The target is a bacterial ABM domain-containing protein: MNTLIVSTFSCSFDSFKKDVTELFLEDMCKEFVTAYEFVKVDEHKSHLLMNVTDLEKLGAAMADPVATEWDKKNNCQDTVYKIELVE

The starting antibody Fv, with its heavy (HC) and light (LC) chains each numbered sequentially, is: VH: EVQLVQSGAEVKKPGASVKVSCKASGYTSTSRNAHWVRQAPGQGLEWIGGIVFTLDFAYYRRKFQGRVTMTADTSTSTVYMELSSLRSEDTAVYYCARLPRPKSDEGEYDDYWGQGTLVTVSS VL: DVQVTQSPSSLSASVGDRVTITCRSSQSYQGKLGFIRSSWYLHKPGKAPQLLIYDNKKRASGVPDRFSGSGSGTDFTLTISSLQPEDFATYYCLQKFFSAFTFGQGTKVEIK

Here is the predicted structure of the unmutated complex.
């Protein structure tokens, strides 16, 4: 895992997880997100751990009209962090 | 078995609008999206746009932006495409479709097409 | 918008011939377009398009193994190893770039 997205949203966590998985992670992101794990912080906040092989493509996917409309409808705000394994 | 059944052929004058319907029947579809594709006489297939059901959000190829509207009625499993300001070049067979997209599961893919709807634009 | 070009636009072939059709997007891969998924369709007049290949190289259900897909990045290929009488048709690649789709202009395969 080399990437963390902290997200807040107005939908339920279960809806967030389902939609993000089906519309993005297993669709437009499939080739460059090779592993992912959702952590529920609360009903309207998530930590998403990912292994991302191309951050430019992740950025392009997050700017796709489907992604931006999903964010708009769900009042979703994302903060993206790079994370690094410490020995 | 999923079937996509479209509304019948239409004849329109330039400047008019046309609305084509596409009803899905027979279930096990897990499709999240629907798409519209057309073929004008002597021409290739052309993607017009798609709609994401869970978002009720349609997005279109740039050349159609402003002339096309796609909507869905999930209670009747029906998708609509409306094309306005018709020109003779819009004469085509219009297909509704479920198109393939990346998936991890072997053998799971969307491949369903309606029978097509001929729209003729003539003066 | 991404443009997709097929080559050749048409060809004449005999039953038993090996046929190769290529599909190229207008943008080169330099960190921008390394993620394109290609599908291939067979289309005959008066019928809906028939899916042959999805996800670059996976055959759709019931498609004979003489059809194969290959390629990556911006360049994809459909190969028919031994052309059969039912294969004379127009072939289209369909490329998915994120949420958007683009068809190639088509390749007409005619009997010689």
């Amino acid at each position: 895992m080399n990437t963390l997205i902290v997200s807040t949203f107005s939908c339920s966590f279960d809806s967030f997880k389902k939609d993000v998985t089906e519309l993005f992670l297993e669709d437009m992101c499939k080739e460059f997100v090779t592993a992912y794990e959702f952590v529920k912080v609360d009903e309207h906040k998530s930590h998403l751990l990912m292994n991302v092989t191309d951050l430019e493509k992740l950025g392009a996917a997050m700017a796709d009209p489907v992604a931006t409309e999903w964010d708009k409808k769900n009042n979703c705000q994302d903060t993206v962090y790079k994370i690094e394994l410490v020995e | 078995e999923v079937q996509l059944v479209q509304s019948g052929a239409e004849v329109k004058k330039p400047g008019a609008s046309v609305k084509v319907s596409c009803k899905a029947s027979g279930y096990t579809s897990t499709s999240r999206n629907a798409h519209w594709v057309r073929q004008a006489p002597g021409q290739g297939l052309e993607w017009i746009g798609g709609i994401v059901f869970t978002l009720d959000f349609a997005y279109y190829r740039r050349k159609f932006q402003g002339r096309v509207t796609m909507t869905a009625d999930t209670s009747t499993s029906t998708v609509y495409m409306e094309l306005s300001s018709l020109r003779s070049e819009d004469t085509a067979v219009y297909y509704c479709a479920r198109l393939p997209r990346p998936k991890s599961d072997e053998g799971e893919y969307d491949d369903y097409w309606g029978q097509g709807t001929l729209v003729t634009v003539s003066s | 918008d991404v443009q997709v070009t097929q080559s050749p636009s048409s060809l004449s072939a005999s039953v038993g011939d090996r046929v190769t059709i290529t599909c190229r997007s207008s943008q080169s891969y330099q960190g921008k377009l390394g993620f394109i998924r290609s599908s291939w369709y067979l289309h005959k007049p008066g019928k809906a398009p028939q899916l042959l290949i999805y996800d670059n190289k996976k055959r759709a259900s019931g498609v004979p193994d003489r059809f194969s897909g290959s390629g990556s990045g911006t360049d994809f290929t459909l190969t028919i190893s031994s052309l059969q009488p039912e294969d004379f048709a127009t072939y289209y690649c369909l490329q998915k770039f994120f949420s958007a789709f683009t068809f190639g202009q088509g390749t007409k395969v005619e009997i010689k």

Every structure and binding effect here is a prediction model's presumably sensible guess, and none has been measured.

What do HC Asp56→Glu and LC Ser99→Glu do to the starting design?

Predicted affinity falls sharply, so the start remains the running best. HC Asp56 only grazes target Lys73, whereas LC Ser99 hydrogen-bonds to target Asp64 through backbone and side chain. The variant cannot be placed reliably, but a larger, acidic residue beside that aspartate would plausibly be repelled.

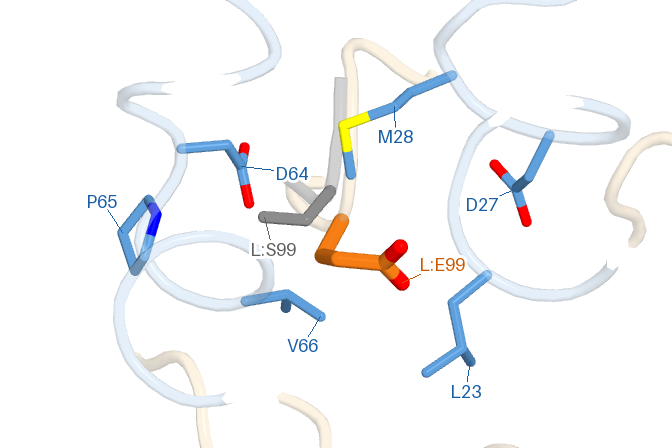
LC Ser99→Glu is overlaid on the earlier pose, with the old side chain gray, the new one orange, and target residues, including Asp64 and Val66, blue. Only one of the repeated predictions is pictured each time, with dashes for its possible hydrogen bonds; the discussion ignores those that don't recur across predictions.

How does the design fare with HC Phe57→His, LC Phe98→Ser and LC Ser99→Arg?

This step brings a steep fall in predicted affinity. Originally, HC Phe57 rests against target Pro65, Val66 and Glu69, and LC Phe98 covers target Met28, Phe32, Ala60 and Ala61. No trustworthy pose emerges, though taking the ring off that hydrophobic patch is one likely cost.

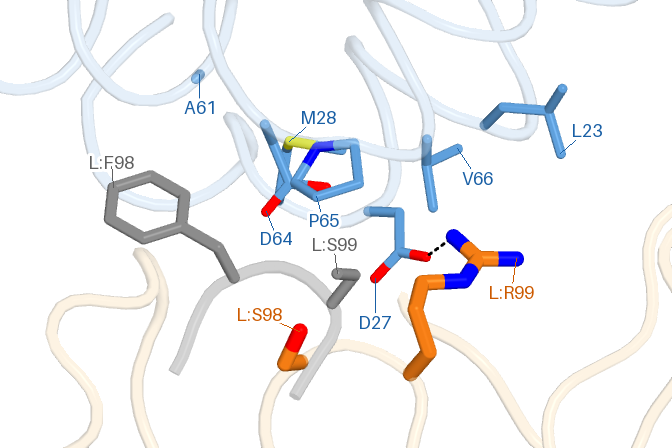
LC Ser99→Arg and Phe98→Ser appear with target Met28, Ala61 and Asp64.

What follows from HC Phe57→Ile, LC Gly34→Ser and LC Ala60→Leu?

Predicted affinity rises, and all three mutations enter the running best. HC Ile57 keeps target Glu69 but trades Pro65 and Val66 for Trp70 and Lys73. Its neighbors shift too: HC Val52 moves to target Leu23, HC Leu55 moves to target Asp19, and the backbone hydrogen bond to target Lys73 passes from HC Leu55 to Asp56. Neither new LC residue holds a steady contact, so a better-seated HC loop is a likely, though unisolated, cause.

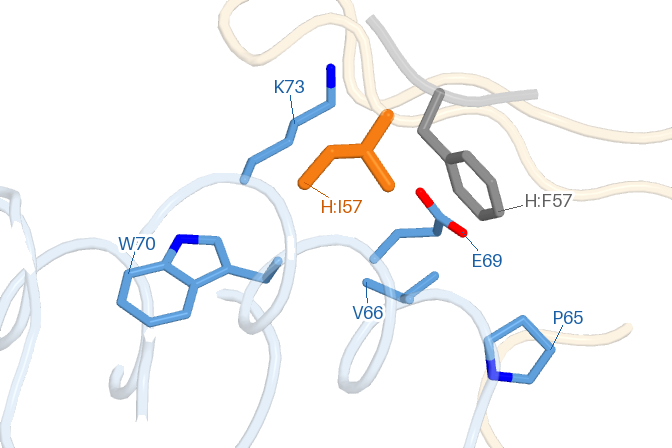
HC Phe57→Ile is shown with target Pro65, Val66, Glu69, Trp70 and Lys73.

Where do HC Leu55→Tyr, HC Asp56→Trp and LC Ser99→Lys lead?

They lead to a large fall in predicted affinity. The original residues engage target Asp19, Lys73 and Asp64 respectively, with LC Ser99 also against target Val66. Bulkier replacements may crowd these sites, but there is no dependable pose to confirm it.

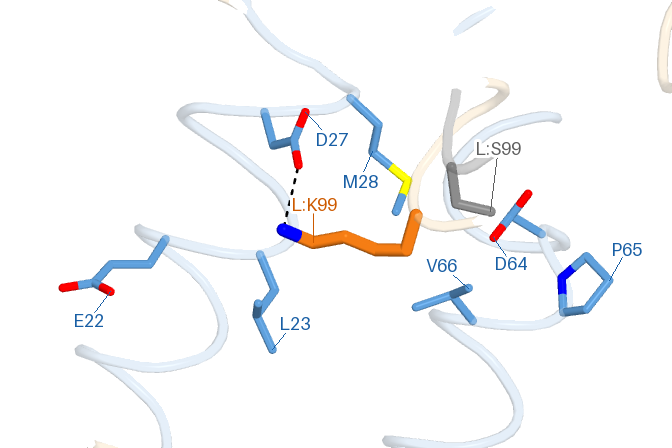
LC Ser99→Lys is drawn with target Asp27, Asp64 and Val66.

What is the effect of HC Asp56→Asn, Ile57→Val and Arg101→Gly?

Predicted affinity falls far below the running best. HC Gly101 loses the arginine's salt bridge to target Asp27 and its hydrogen bond to the backbone of target Glu22. HC Asn56 and Val57 merely brush the target, although HC Leu55 regains the bond to target Lys73. Lost charge pairing and thinner packing may both contribute.

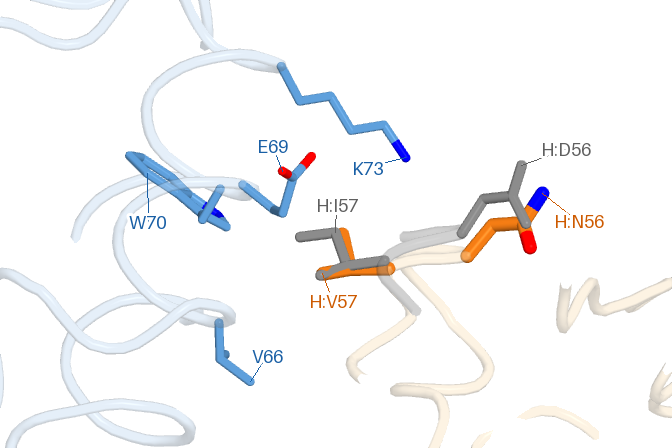
HC Ile57→Val and Asp56→Asn appear with target Val66, Glu69, Trp70 and Lys73.

What happens with HC Asp111→Gly and LC Phe35→Thr?

Predicted affinity holds about level, and neither mutation is kept. LC Phe35 lies against target Glu31, while threonine meets target Phe32 and Lys57 instead, perhaps an even exchange. HC position 111 has no lasting contact either way, and HC Pro102 adds a backbone hydrogen bond to target Lys30.

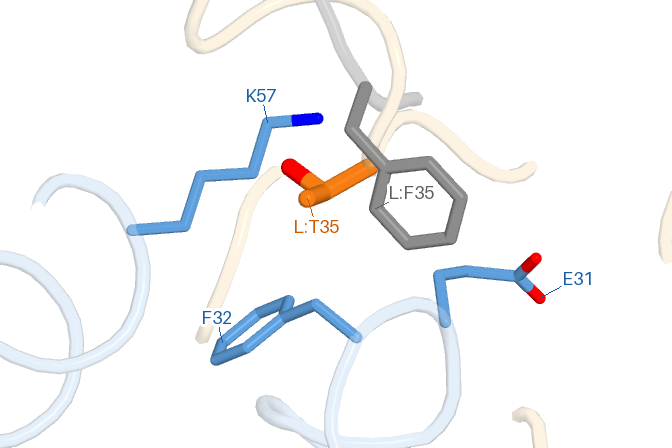
LC Phe35→Thr is shown with target Glu31, Phe32 and Lys57.

How do HC Asn33→Pro and LC Phe35→Ser compare with the running best?

There is little change in predicted affinity, and the running best stands. HC position 33 stays out of steady contact, and LC Ser35 only skims target Glu31, Phe32 and Lys57. The lost ring's packing against that glutamate therefore seems dispensable.

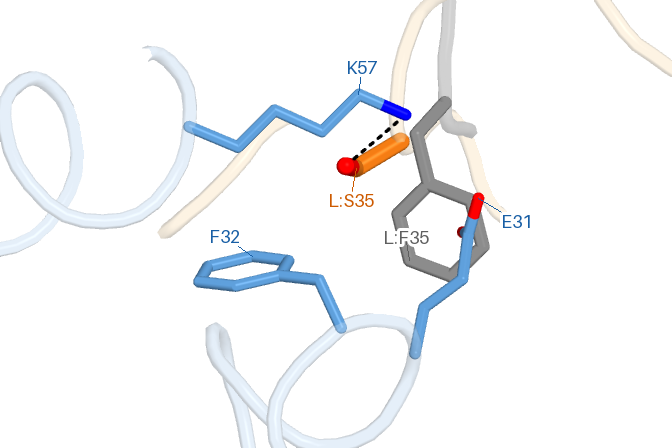
LC Phe35→Ser is drawn with target Glu31, Phe32 and Lys57.

What comes of HC Leu55→Lys, LC Lys96→Arg and LC Phe98→Trp?

Predicted affinity falls. HC Lys55 adds salt bridges to target Asp19 and Glu22 but approaches the like charge of target Lys18. LC Trp98 keeps the hydrophobic patch and extends to target Lys57 and Asp64, while LC Arg96 loses the lysine's salt bridge to target Asp27. HC Asp56 and Ile57 also give up their hold on target Lys73. The added contacts apparently fail to cover these costs.

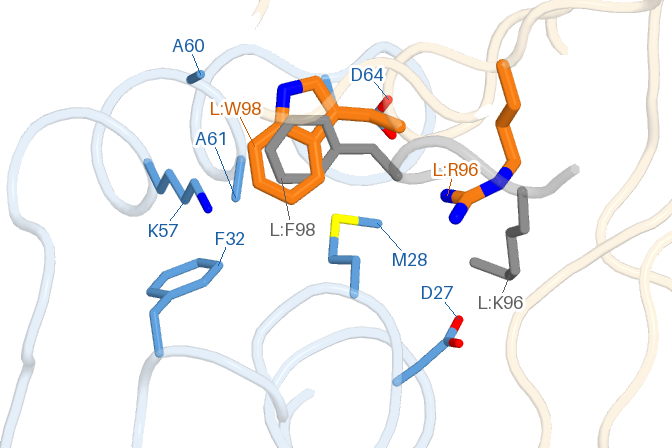
LC Phe98→Trp and Lys96→Arg appear with target Asp27, Met28, Phe32 and Asp64.

How does the design respond to HC Val52→Trp, HC Leu55→Asn and LC Phe35→Asp?

Predicted affinity is essentially unchanged, so none is carried forward. HC Trp52 reaches beyond target Leu23 to Glu22 and Asp27, HC Asn55 adds hydrogen bonds to target Asp19 and Lys73, and LC Asp35 leaves target Glu31 for a salt bridge with Lys57. Meanwhile LC Phe98 slips off target Phe32, which may offset the gains.

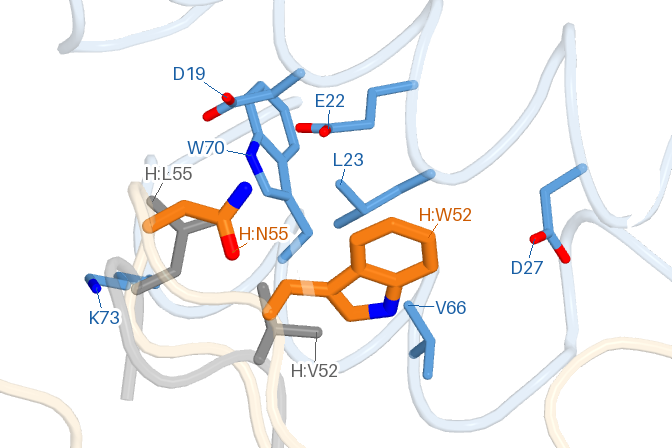
HC Leu55→Asn and Val52→Trp are shown with target Asp19, Leu23, Asp27 and Lys73.

What do HC Ile57→Arg, HC Tyr59→Phe and LC Phe35→His bring?

The result is a fall in predicted affinity. HC Arg57 forms a salt bridge with target Glu69 but abandons Trp70 and Lys73, and HC Leu55 and Asp56 lose their previous contacts. HC Phe59 spreads from target Val66 to Pro65 and Glu69, and LC His35 adds target Phe32. The new charge pair may be a poor substitute for isoleucine's nonpolar fit.

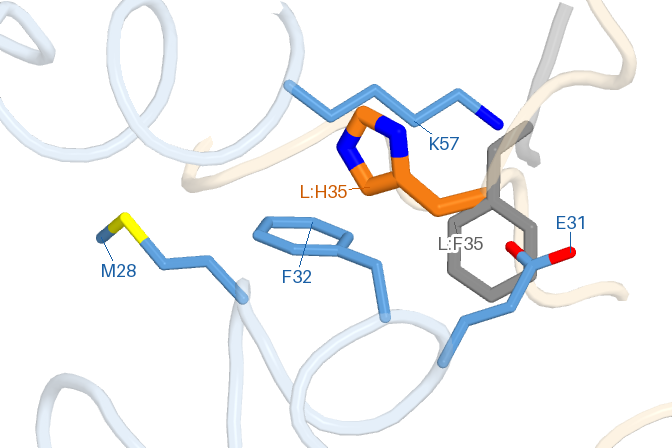
LC Phe35→His is drawn with target Met28, Glu31, Phe32 and Lys57.

What if HC Val52→Phe, HC Ile57→Trp and LC Ser99→Val are combined?

Predicted affinity falls steeply, with no convincing pose. Large rings replace compact side chains at target Leu23 and Trp70, and valine lacks serine's hydroxyl for bonding to target Asp64. An earlier step tolerates tryptophan at HC position 52, which shifts suspicion toward the other two mutations.

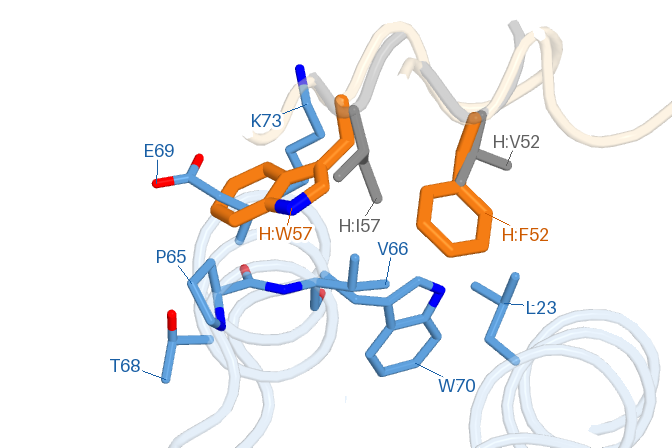
HC Ile57→Trp and Val52→Phe are overlaid on the earlier pose with target Leu23, Glu69, Trp70 and Lys73.

How do HC Pro102→Met and LC Lys96→Arg turn out?

With this pair, predicted affinity falls. HC Met102 keeps proline's contact with target Asp27, adds a backbone hydrogen bond there and reaches target Met28. LC Arg96 retains the salt bridge to target Asp27 this time, but HC Arg101 loses its links to target Glu22 and Asp27. Disturbing that neighbor may be the price.

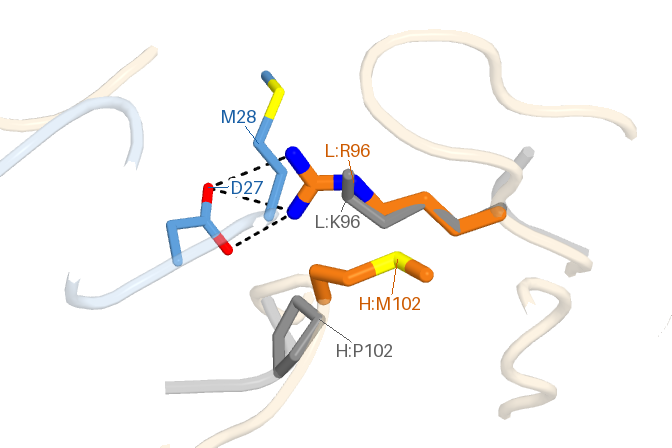
HC Pro102→Met and LC Lys96→Arg appear with target Asp27 and Met28, the old binder overlaid on the new pose.

What results from HC Tyr59→Met and Pro102→Arg?

Predicted affinity falls a long way. HC Met59 keeps target Val66 and adds Pro65, while HC Arg102 keeps target Asp27 and gains a salt bridge to Glu31. These contacts do not explain the drop.

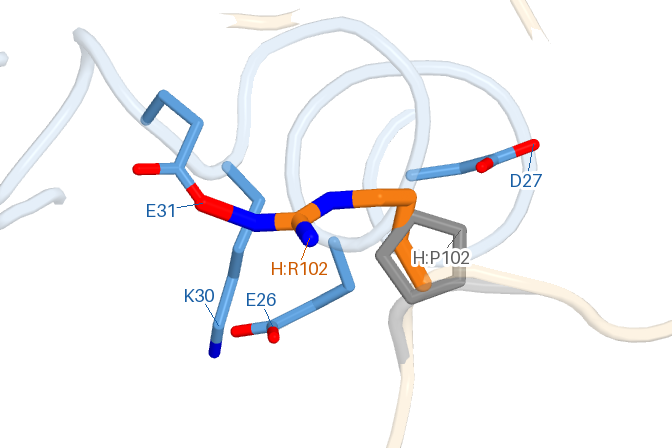
HC Pro102→Arg is shown with target Glu26, Asp27, Lys30 and Glu31.

Where do HC Ser31→Asn and Lys103→Leu take the design?

Predicted affinity rises, and both mutations join the running best. Neither original residue contacts the target steadily, nor does HC Asn31, and HC Leu103 only grazes target Glu26 and Lys30. Removing a positive charge near that lysine might help, but the contacts leave the gain unexplained.

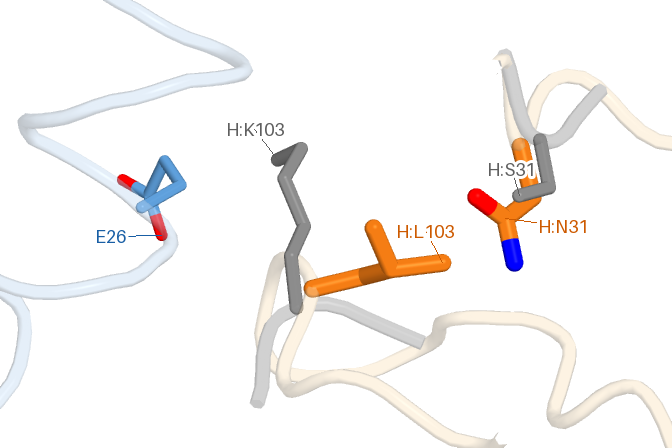
HC Lys103→Leu and Ser31→Asn are drawn with target Glu26.

What happens with LC Lys32→Leu, Phe35→Ser and Ala100→Leu?

Predicted affinity falls. LC Leu32 settles against target Glu56, Lys57 and Ala60, where lysine makes only glancing contact, and LC Leu100 newly brushes target Asp64 and Pro65. However, LC Ser35 loses the backbone hydrogen bond that Phe35 makes to target Glu31 in the running best. HC Arg32 also loses its salt bridges to target Asp19 and Glu22, though it escapes Lys18. Since serine at LC position 35 is tolerated earlier, those bridges may matter more.

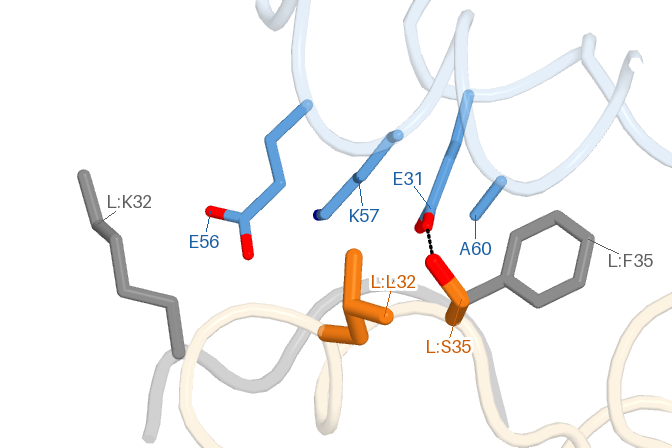
LC Lys32→Leu and Phe35→Ser appear with target Glu31, Glu56, Lys57 and Ala60, the old binder overlaid on the new pose.

The overall best carries HC Ser31→Asn, Phe57→Ile and Lys103→Leu with LC Gly34→Ser and Ala60→Leu. Its predicted affinity is far above the start's, and its interface is modelled with moderate confidence.

Its sequence is: VH: EVQLVQSGAEVKKPGASVKVSCKASGYTSTNRNAHWVRQAPGQGLEWIGGIVFTLDIAYYRRKFQGRVTMTADTSTSTVYMELSSLRSEDTAVYYCARLPRPLSDEGEYDDYWGQGTLVTVSS VL: DVQVTQSPSSLSASVGDRVTITCRSSQSYQGKLSFIRSSWYLHKPGKAPQLLIYDNKKRLSGVPDRFSGSGSGTDFTLTISSLQPEDFATYYCLQKFFSAFTFGQGTKVEIK

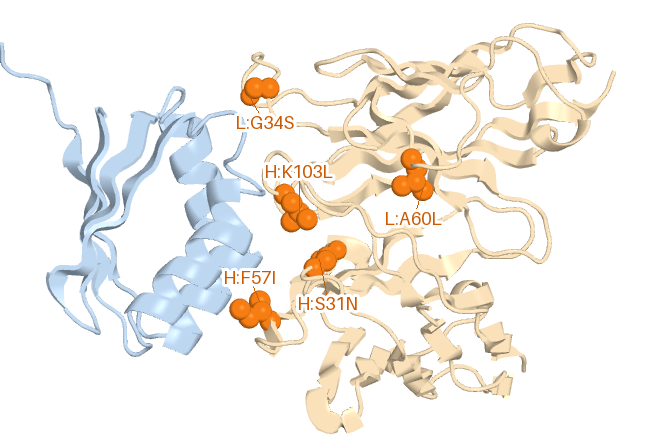
The whole final complex shows the target in pale blue and the binder in pale orange, with side chains that differ from the start as orange spheres.

Because every step combines mutations, lessons about single positions are inferences. The predictions favor positive side chains facing the target's acids: HC Arg32 at target Asp19 and Glu22, HC Arg101 and LC Lys96 at target Asp27, and LC Arg37 at target Glu31. For packing, they favor aromatic LC Phe98 on the target's Met28 and Phe32 patch, HC Tyr59 on target Val66, and branched HC Ile57 against target Trp70. Small, polar LC Ser99 suits target Asp64, and every variant replacing it lacks a reliable pose.

LC position 35 appears more forgiving. The predictions discourage replacing LC Ser99 or HC Pro102, swapping LC Lys96 for arginine, and adding bulk or charge at the expense of existing salt bridges and close packing.